Engineer: The target is the ryanodine receptor Ryr from Pseudomonadota, possibly a single domain of it: MARATELLSDAVEAIARVNHDVWAAKRIAEGWRYGPQRDDTGKLHPDLVAYEHLNEGEKAYDRETAQVIVAELLRRGLIKPGGMA

The starting nanobody, numbered sequentially: EVQLVESGGGLVQAGGSLRLSCAASGSIFSKSIVGWYRQAPGKQRVVVASIFSTGVTAYSNSVKGRFTISRDNAKNTVYLQMNSLKPEDTAVYYCWLNTWYGEEYWGQGTQVTVSS

This is the structural model for those sequences.
């Protein structure tokens, strides 16, 4: 499982990016915009940036979600680690 | 500096369709969030649709199912296909591009007028 996750590291990163973008897209559709500090009244949020520009702590939340998704797909046999030779 | 140029606006009858285009200058388009906002007379500018570099999209509730946003990174262009247009869709439509940390760019706007 750990080696399979390493071989799928590009997939984990890609899913983490999509996970962030889904959240950001919903916020933008609700009228939120980027601001350096969160402001619920003004609808400003510091994480409304591209995934690449999130700090590593923020990316870690998205990566944890992605890892759980990948692990579940592997457990169900819906994907394979690829390159497992 | 990014410049955004909209086209495709005009006068159309209710129930009709229009396709808006927005061409962006420079090399940053493919990594940017891009989208469309609109401003009706006497109202605030509000989001219509957005599309991320990943292909993730979002729509305001008023346009879901009728409008489709898409992008062509090779042409640095974002599109808004507007179907089943209603008089309440009448507005100036602005192309929007967001890069990083509050860097936003806006087009000059294109008028869409939907007559009954």
């Amino acid at each position: 499982m750990a080696r399979a996750t390493e071989l799928l590291s590009d997939a984990v990163e890609a899913i983490a990016r999509v996970n962030h973008d889904v959240w950001a897209a919903k916020r933008i559709a609700e009228g939120w915009r980027y601001g350096p500090q969160r402001d619920d009244t003004g609808k400003l949020h510091p994480d409304l940036v591209a995934y690449e520009h999130l700090n590593e702590g923020e990316k870690a939340y998205d990566r944890e979600t992605a890892q759980v998704i990948v692990a579940e797909l592997l457990r169900r046999g819906l994907i394979k680690p690829g390159g497992m030779a | 500096e990014v410049q955004l140029v909209e086209s495709g606006g005009g006068l159309v009858q209710a129930g009709g369709s229009l396709r808006l285009s927005c061409a962006a200058s420079g090399s940053i388009f493919s990594k940017s969030i891009v989208g469309w906002y609109r401003q009706a007379p006497g109202k605030q500018r509000v989001v219509v649709a957005s599309i991320f570099s990943t292909g993730v999209t979002a729509y305001s509730n008023s346009v879901k199912g009728r409008f489709t946003i898409s992008r062509d990174n090779a042409k640095n262009t974002v599109y808004l296909q507007m179907n089943s247009l209603k008089p309440e869709d009448t507005a100036v439509y602005y192309c929007w591009l967001n890069t990083w940390y509050g860097e936003e760019y806006w087009g000059q706007g294109t008028q869409v007028t939907v007559s009954s």

Analyst: Every structure and effect on binding here is a computational prediction, not a measurement.

Engineer: Would I33Y/A58W make a stronger or weaker predicted binder?

Analyst: Weaker. In CDR1, Tyr33 keeps isoleucine's contact with target Ile28 and adds Ala25. In CDR2, Trp58 trades target Ala25 for Ala29, while binder Thr54 stops packing against target Asp21. The added bulk may shift the fit.

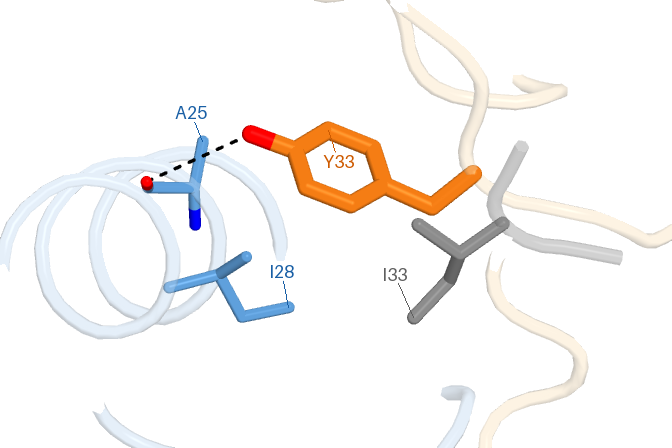
I33Y beside target Ala25 and Ile28, with the old side chain gray, the new one orange and target residues blue. Throughout, dashed lines are the polar contacts of just the one model drawn; only those that persist from model to model count as bonds in the text.

Engineer: Give a verdict on F52W/N98R: tighter, looser or the same?

Analyst: Much looser, as modelled. Binder Phe52 lies across target Asp21, Ala24, Ala25 and Ile28, while Asn98 in CDR3 grazes target Leu48. The mutant cannot be placed reliably, so neither substitution can be singled out.

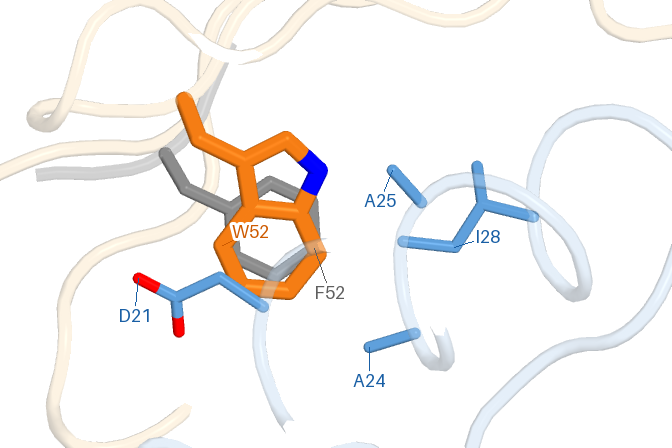
F52W with target Asp21, Ala24, Ala25 and Ile28.

Engineer: Before I order Y59T/W96G, does it hurt predicted binding?

Analyst: Yes, badly, and the binding position becomes uncertain. Binder Tyr59 only brushes target Ala29, but Trp96 rests against target Ile28, so losing that large hydrophobic ring is the likelier cause.

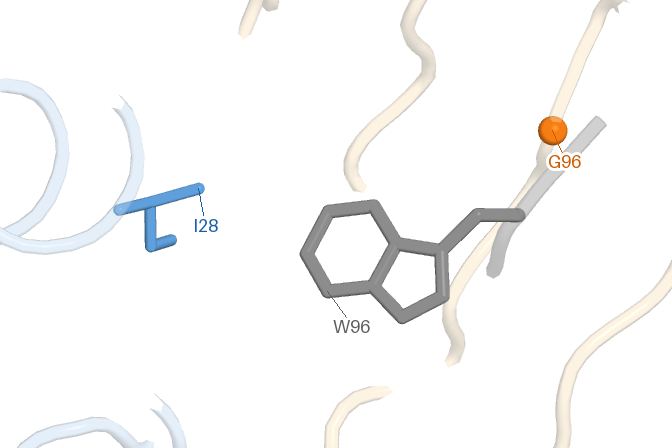
W96G with target Ile28.

Engineer: Label F52E/T57E as gain, loss or neutral.

Analyst: A large predicted loss, with no dependable placement. Binder Thr57 hardly reaches target Ala25. Glu52 would bring negative charge to a mostly nonpolar patch beside target Asp21, plausibly a poor match.

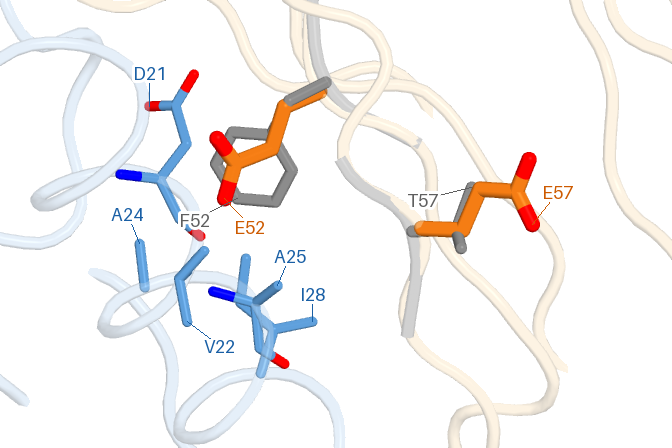
F52E/T57E laid onto the earlier design's pose, with target Asp21, Val22, Ala24, Ala25 and Ile28.

Engineer: Would F52N alone be stronger or weaker?

Analyst: Far weaker in the prediction, with no convincing complex. Small, polar asparagine probably cannot replace the phenyl ring's cover over the target helix.

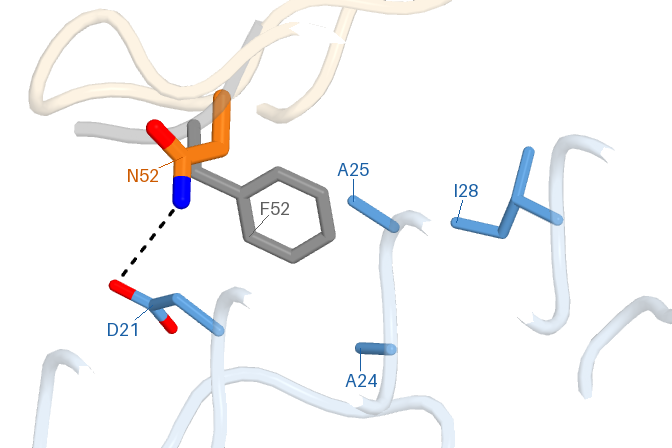
F52N with target Asp21, Ala24, Ala25 and Ile28.

Engineer: Is I33L/Y101F tighter, looser or the same?

Analyst: Predicted looser. Phe101 in CDR3 meets target His53 as tyrosine does, but binder Leu33 nearly loses target Ile28. Leucine's different branching may fit less well, though the missing hydroxyl at 101 could also matter.

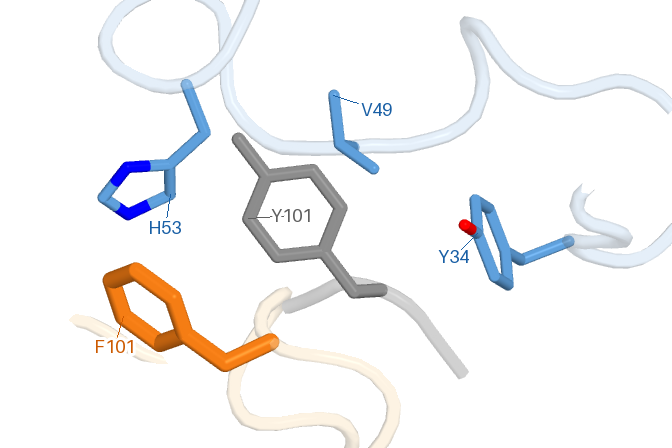
Y101F with target Tyr34, Val49 and His53.

Engineer: Does F52H hurt?

Analyst: Yes, predicted binding suffers greatly, and the pose is unresolved. Histidine keeps a ring but is more polar, suggesting that this helix patch needs hydrophobicity more than aromaticity.

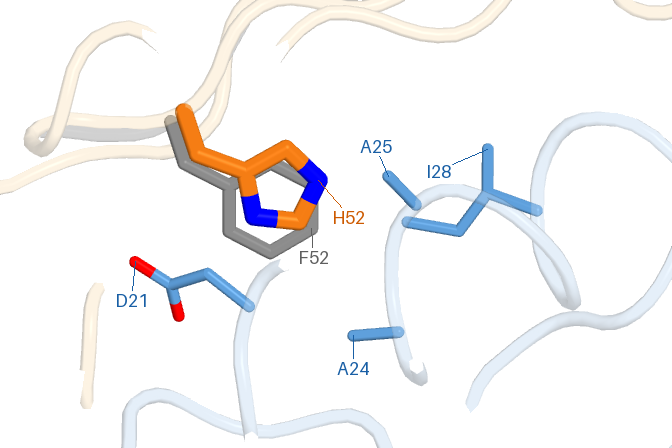
F52H with target Asp21, Ala24, Ala25 and Ile28.

Engineer: Is Y59R/E104K a gain, a loss or neutral?

Analyst: A large computed loss, without a trustworthy pose. Binder Glu104 forms a salt bridge with target Arg33, which lysine would likely repel. Arginine replacing the peripheral Tyr59 may contribute too.

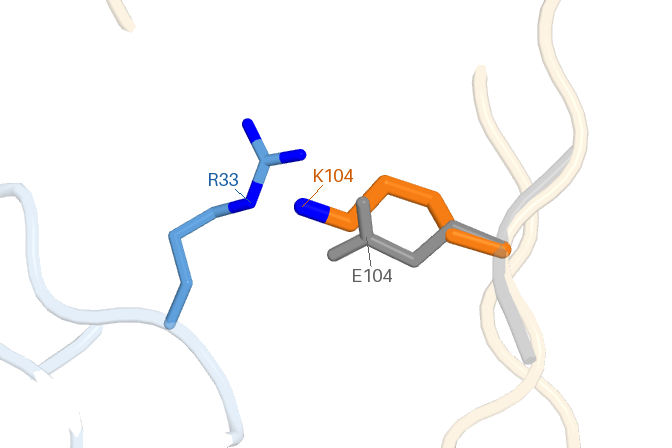
E104K laid onto the earlier design's pose, with target Arg33.

Engineer: Would I33Y/W100E be stronger or weaker?

Analyst: Stronger, by prediction, and it becomes the current lead. Where Ile33 meets target Ile28, Tyr33 instead lies against target Asp21, hydrogen bonding to it and to the Val49 backbone. Binder Glu100 keeps tryptophan's contact with target His53, adding a hydrogen bond there and a backbone-to-backbone bond with Ala50. These polar matches may explain the gain, but neither substitution is isolated.

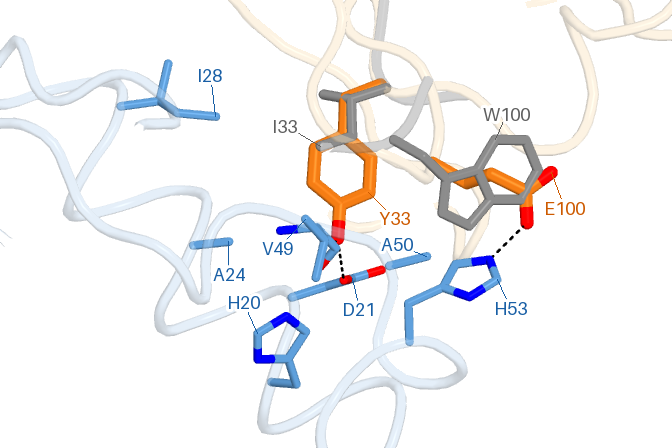
W100E and I33Y with target His20, Asp21, Ala24, Ile28, Val49, Ala50 and His53.

Engineer: What is the verdict on E100A/G102T?

Analyst: Much looser in the model, with no reliable placement. Alanine cannot make glutamate's side-chain bond to target His53. Binder Gly102 skims target Tyr34, Leu48 and Val49, where branched threonine may lack room.

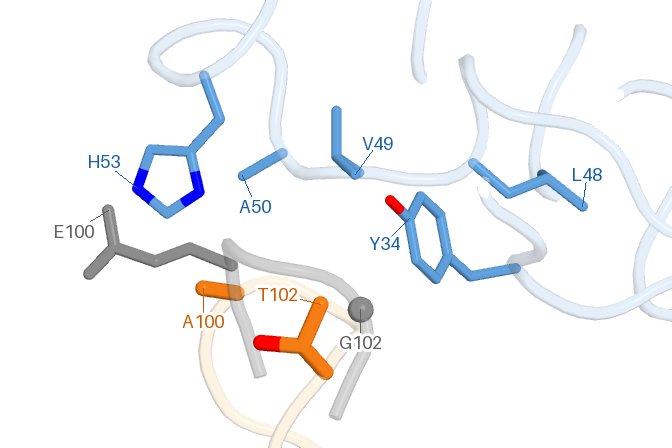
E100A/G102T with target Tyr34, Leu48, Val49, Ala50 and His53.

Engineer: Does A58W hurt the current lead?

Analyst: No, it is predicted to help, and it is carried forward. Binder position 58 moves its contact from target Ala25 to Ala29, and binder Tyr33 gains target Ala24. The same substitution lost ground with I33Y while Trp100 remained, so context seems to matter.

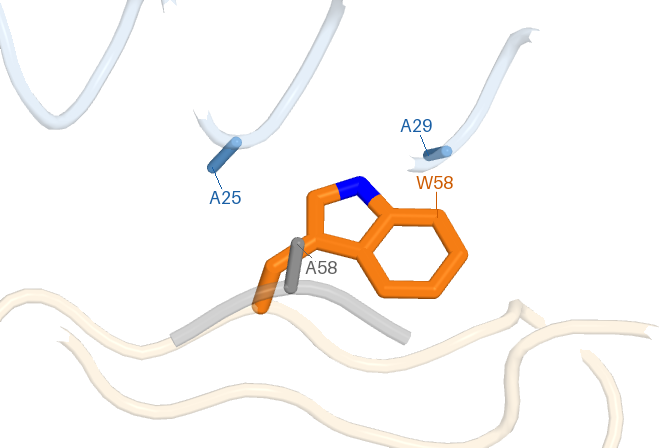
A58W with target Ala25 and Ala29.

Engineer: How would you label F52M/N98M?

Analyst: A predicted gain, and both join the current lead. Binder Met52 keeps target Asp21 and Ala25 but releases Ala24 and Ile28. Met98 reaches target Ile28, whereas asparagine only grazed Leu48. Binder Tyr33 loses its bond to target Val49. Two flexible hydrophobic side chains may share the helix surface better.

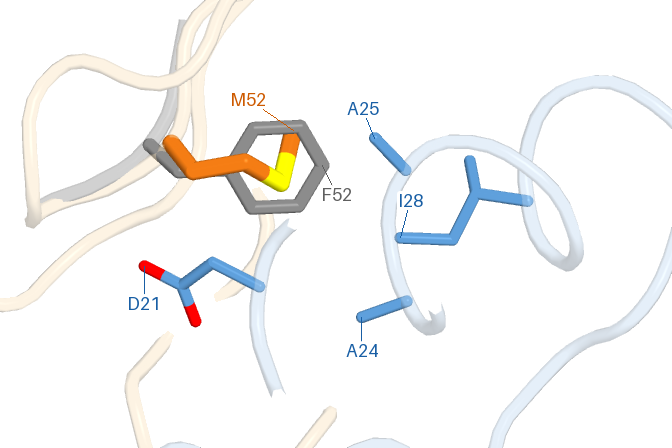
F52M with target Asp21, Ala24, Ala25 and Ile28.

Engineer: Would M98V/Y101T be stronger or weaker?

Analyst: Computed to be weaker. Binder Thr101 still meets target His53, but Val98 has no consistent partner. Valine is probably too short to reach target Ile28.

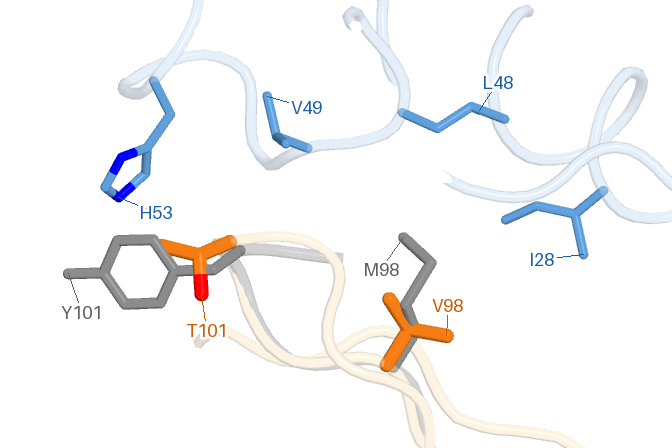
Y101T and M98V with target Ile28, Leu48, Val49 and His53.

Engineer: Is W58A/Y101I tighter, looser or the same?

Analyst: About the same predicted binding, so the current lead stays. Binder Ala58 returns to target Ala25, and Ile101 retains His53. Binder Val47 and Met52 take over target Ile28 from Met98, and Met52 adds Ala24, perhaps offsetting a lost hydrogen bond between binder Tyr37 and target Arg33.

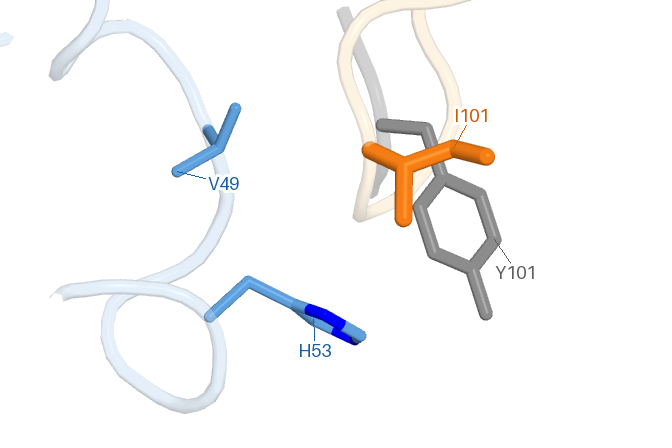
Y101I with target Val49 and His53.

Engineer: Before I order E100Y/Y101F, does it hurt?

Analyst: No, it is modelled as essentially neutral and is not adopted. Both new rings contact target His53, and the backbone bond to Ala50 survives. The hydrogen bond to His53 goes, as do binder Tyr37's bond and Glu104's packing with target Arg33. The contacts don't show why this costs so little.

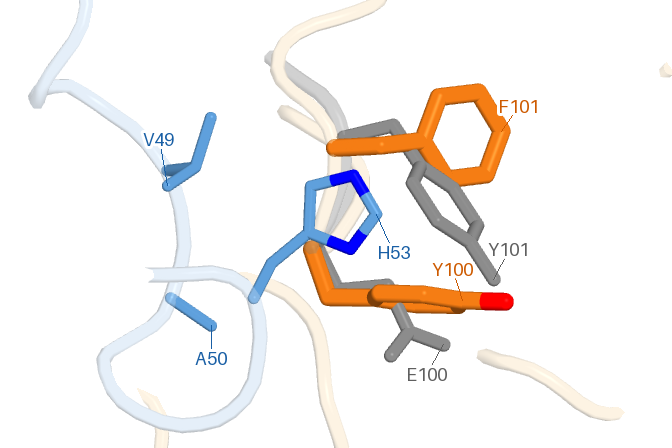
E100Y/Y101F with target Val49, Ala50 and His53.

Engineer: Is M52F/T54S a gain, a loss or neutral?

Analyst: A predicted loss. Binder Phe52 adds target Ala24 as Tyr33 loses it. Ser54 keeps a hydrogen bond to target Asp21 but gives up threonine's backbone bond and its packing with Arg17, Val18 and Asp21, though binder Val56 picks up Val18. Threonine's methyl may help seat CDR2.

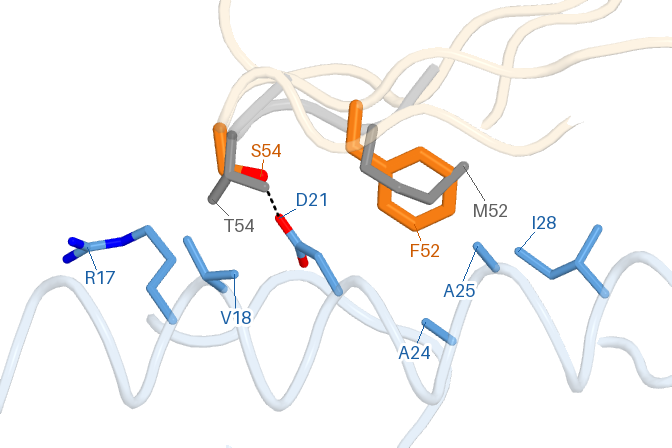
T54S and M52F with target Arg17, Val18, Asp21, Ala24, Ala25 and Ile28.

Engineer: Would S53V/W58G be stronger or weaker?

Analyst: Neither; the prediction is comparable, and the current lead stands. Binder Val53 turns serine's faint contact with target Asp21 into a backbone hydrogen bond, while Gly58 leaves Ala29 and just brushes Ala25. Binder Tyr33 regains target Val49, Met52 adds Ala24 and Val47 replaces Met98 on Ile28, but Tyr37 releases Arg33. These trades may cancel.

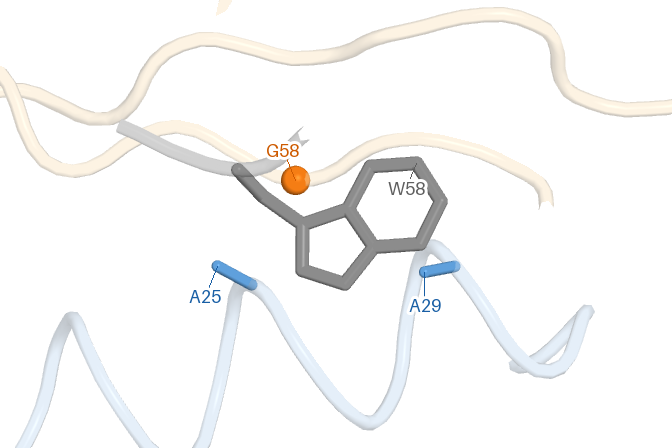
W58G with target Ala25 and Ala29.

Engineer: Give a verdict on W96M/M98V.

Analyst: Far looser, as predicted. Both original binder residues press against target Ile28; Met96 merely skims it and Arg33, and Val98 holds nothing consistently. Binder Tyr33 also loses target Asp21 and Ala24, suggesting that the pair supports neighboring contacts.

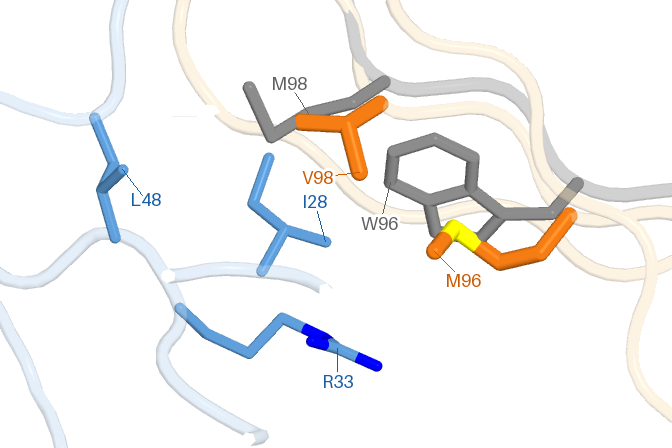
W96M/M98V with target Ile28, Arg33 and Leu48.

Engineer: Does G102L hurt?

Analyst: Yes, predicted binding falls sharply. Leucine contacts target Tyr34 and Val49 more fully than glycine, and binder Trp58 adds target Ala25. However, binder Glu100 loses its backbone bond to target Ala50, Met98 shifts from Ile28 to Arg33, and Tyr33 leaves Ala24. The added bulk probably displaces CDR3.

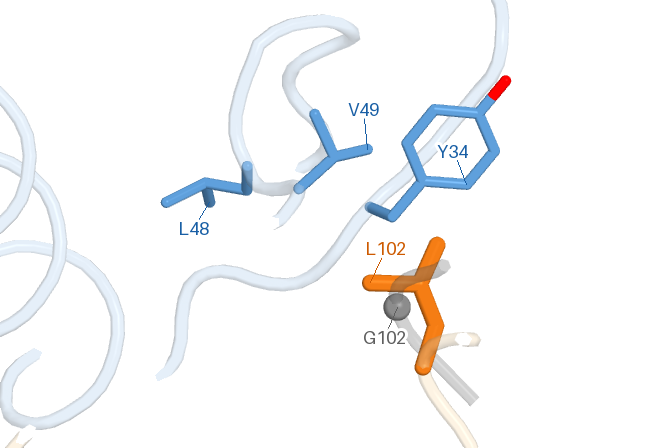
G102L with target Tyr34, Leu48 and Val49.

Engineer: Which design comes out best?

Analyst: The one carrying I33Y/F52M/A58W/N98M/W100E, predicted to bind far better than the start, with a confidently modelled interface: EVQLVESGGGLVQAGGSLRLSCAASGSIFSKSYVGWYRQAPGKQRVVVASIMSTGVTWYSNSVKGRFTISRDNAKNTVYLQMNSLKPEDTAVYYCWLMTEYGEEYWGQGTQVTVSS

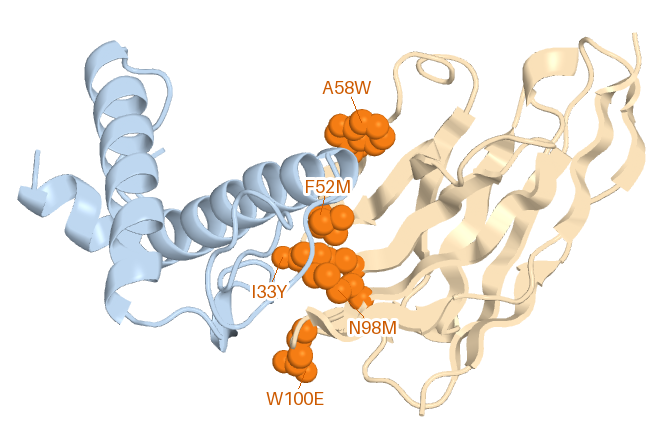
The final complex, with the target pale blue, the binder pale orange and side chains that differ from the start as orange spheres.

Engineer: What does this target want from a binder?

Analyst: The predictions favor hydrophobic cover along the target helix from Arg17 to Ala29, anchored by polar contacts. Binder position 52 suits methionine or phenylalanine, while Trp96 and a long side chain such as Met98 cover target Ile28. Binder Tyr33 and Thr54 hydrogen bond to target Asp21, and Val56 lies against Asp21 and Val22. Trp58 helps in one setting but appears replaceable.

At the edges, the predictions favor acidic binder Glu104, with Tyr37, facing target Arg33. Binder position 100 needs to keep its backbone near target Ala50, with glutamate or tyrosine against His53, and 101 appears to tolerate several hydrophobic side chains.

They disfavor polar residues at binder position 52 and bulk in place of Gly102. From paired substitutions, and so less certainly, they also disfavor shrinking 54, 96 or 98 and putting positive charge at 104.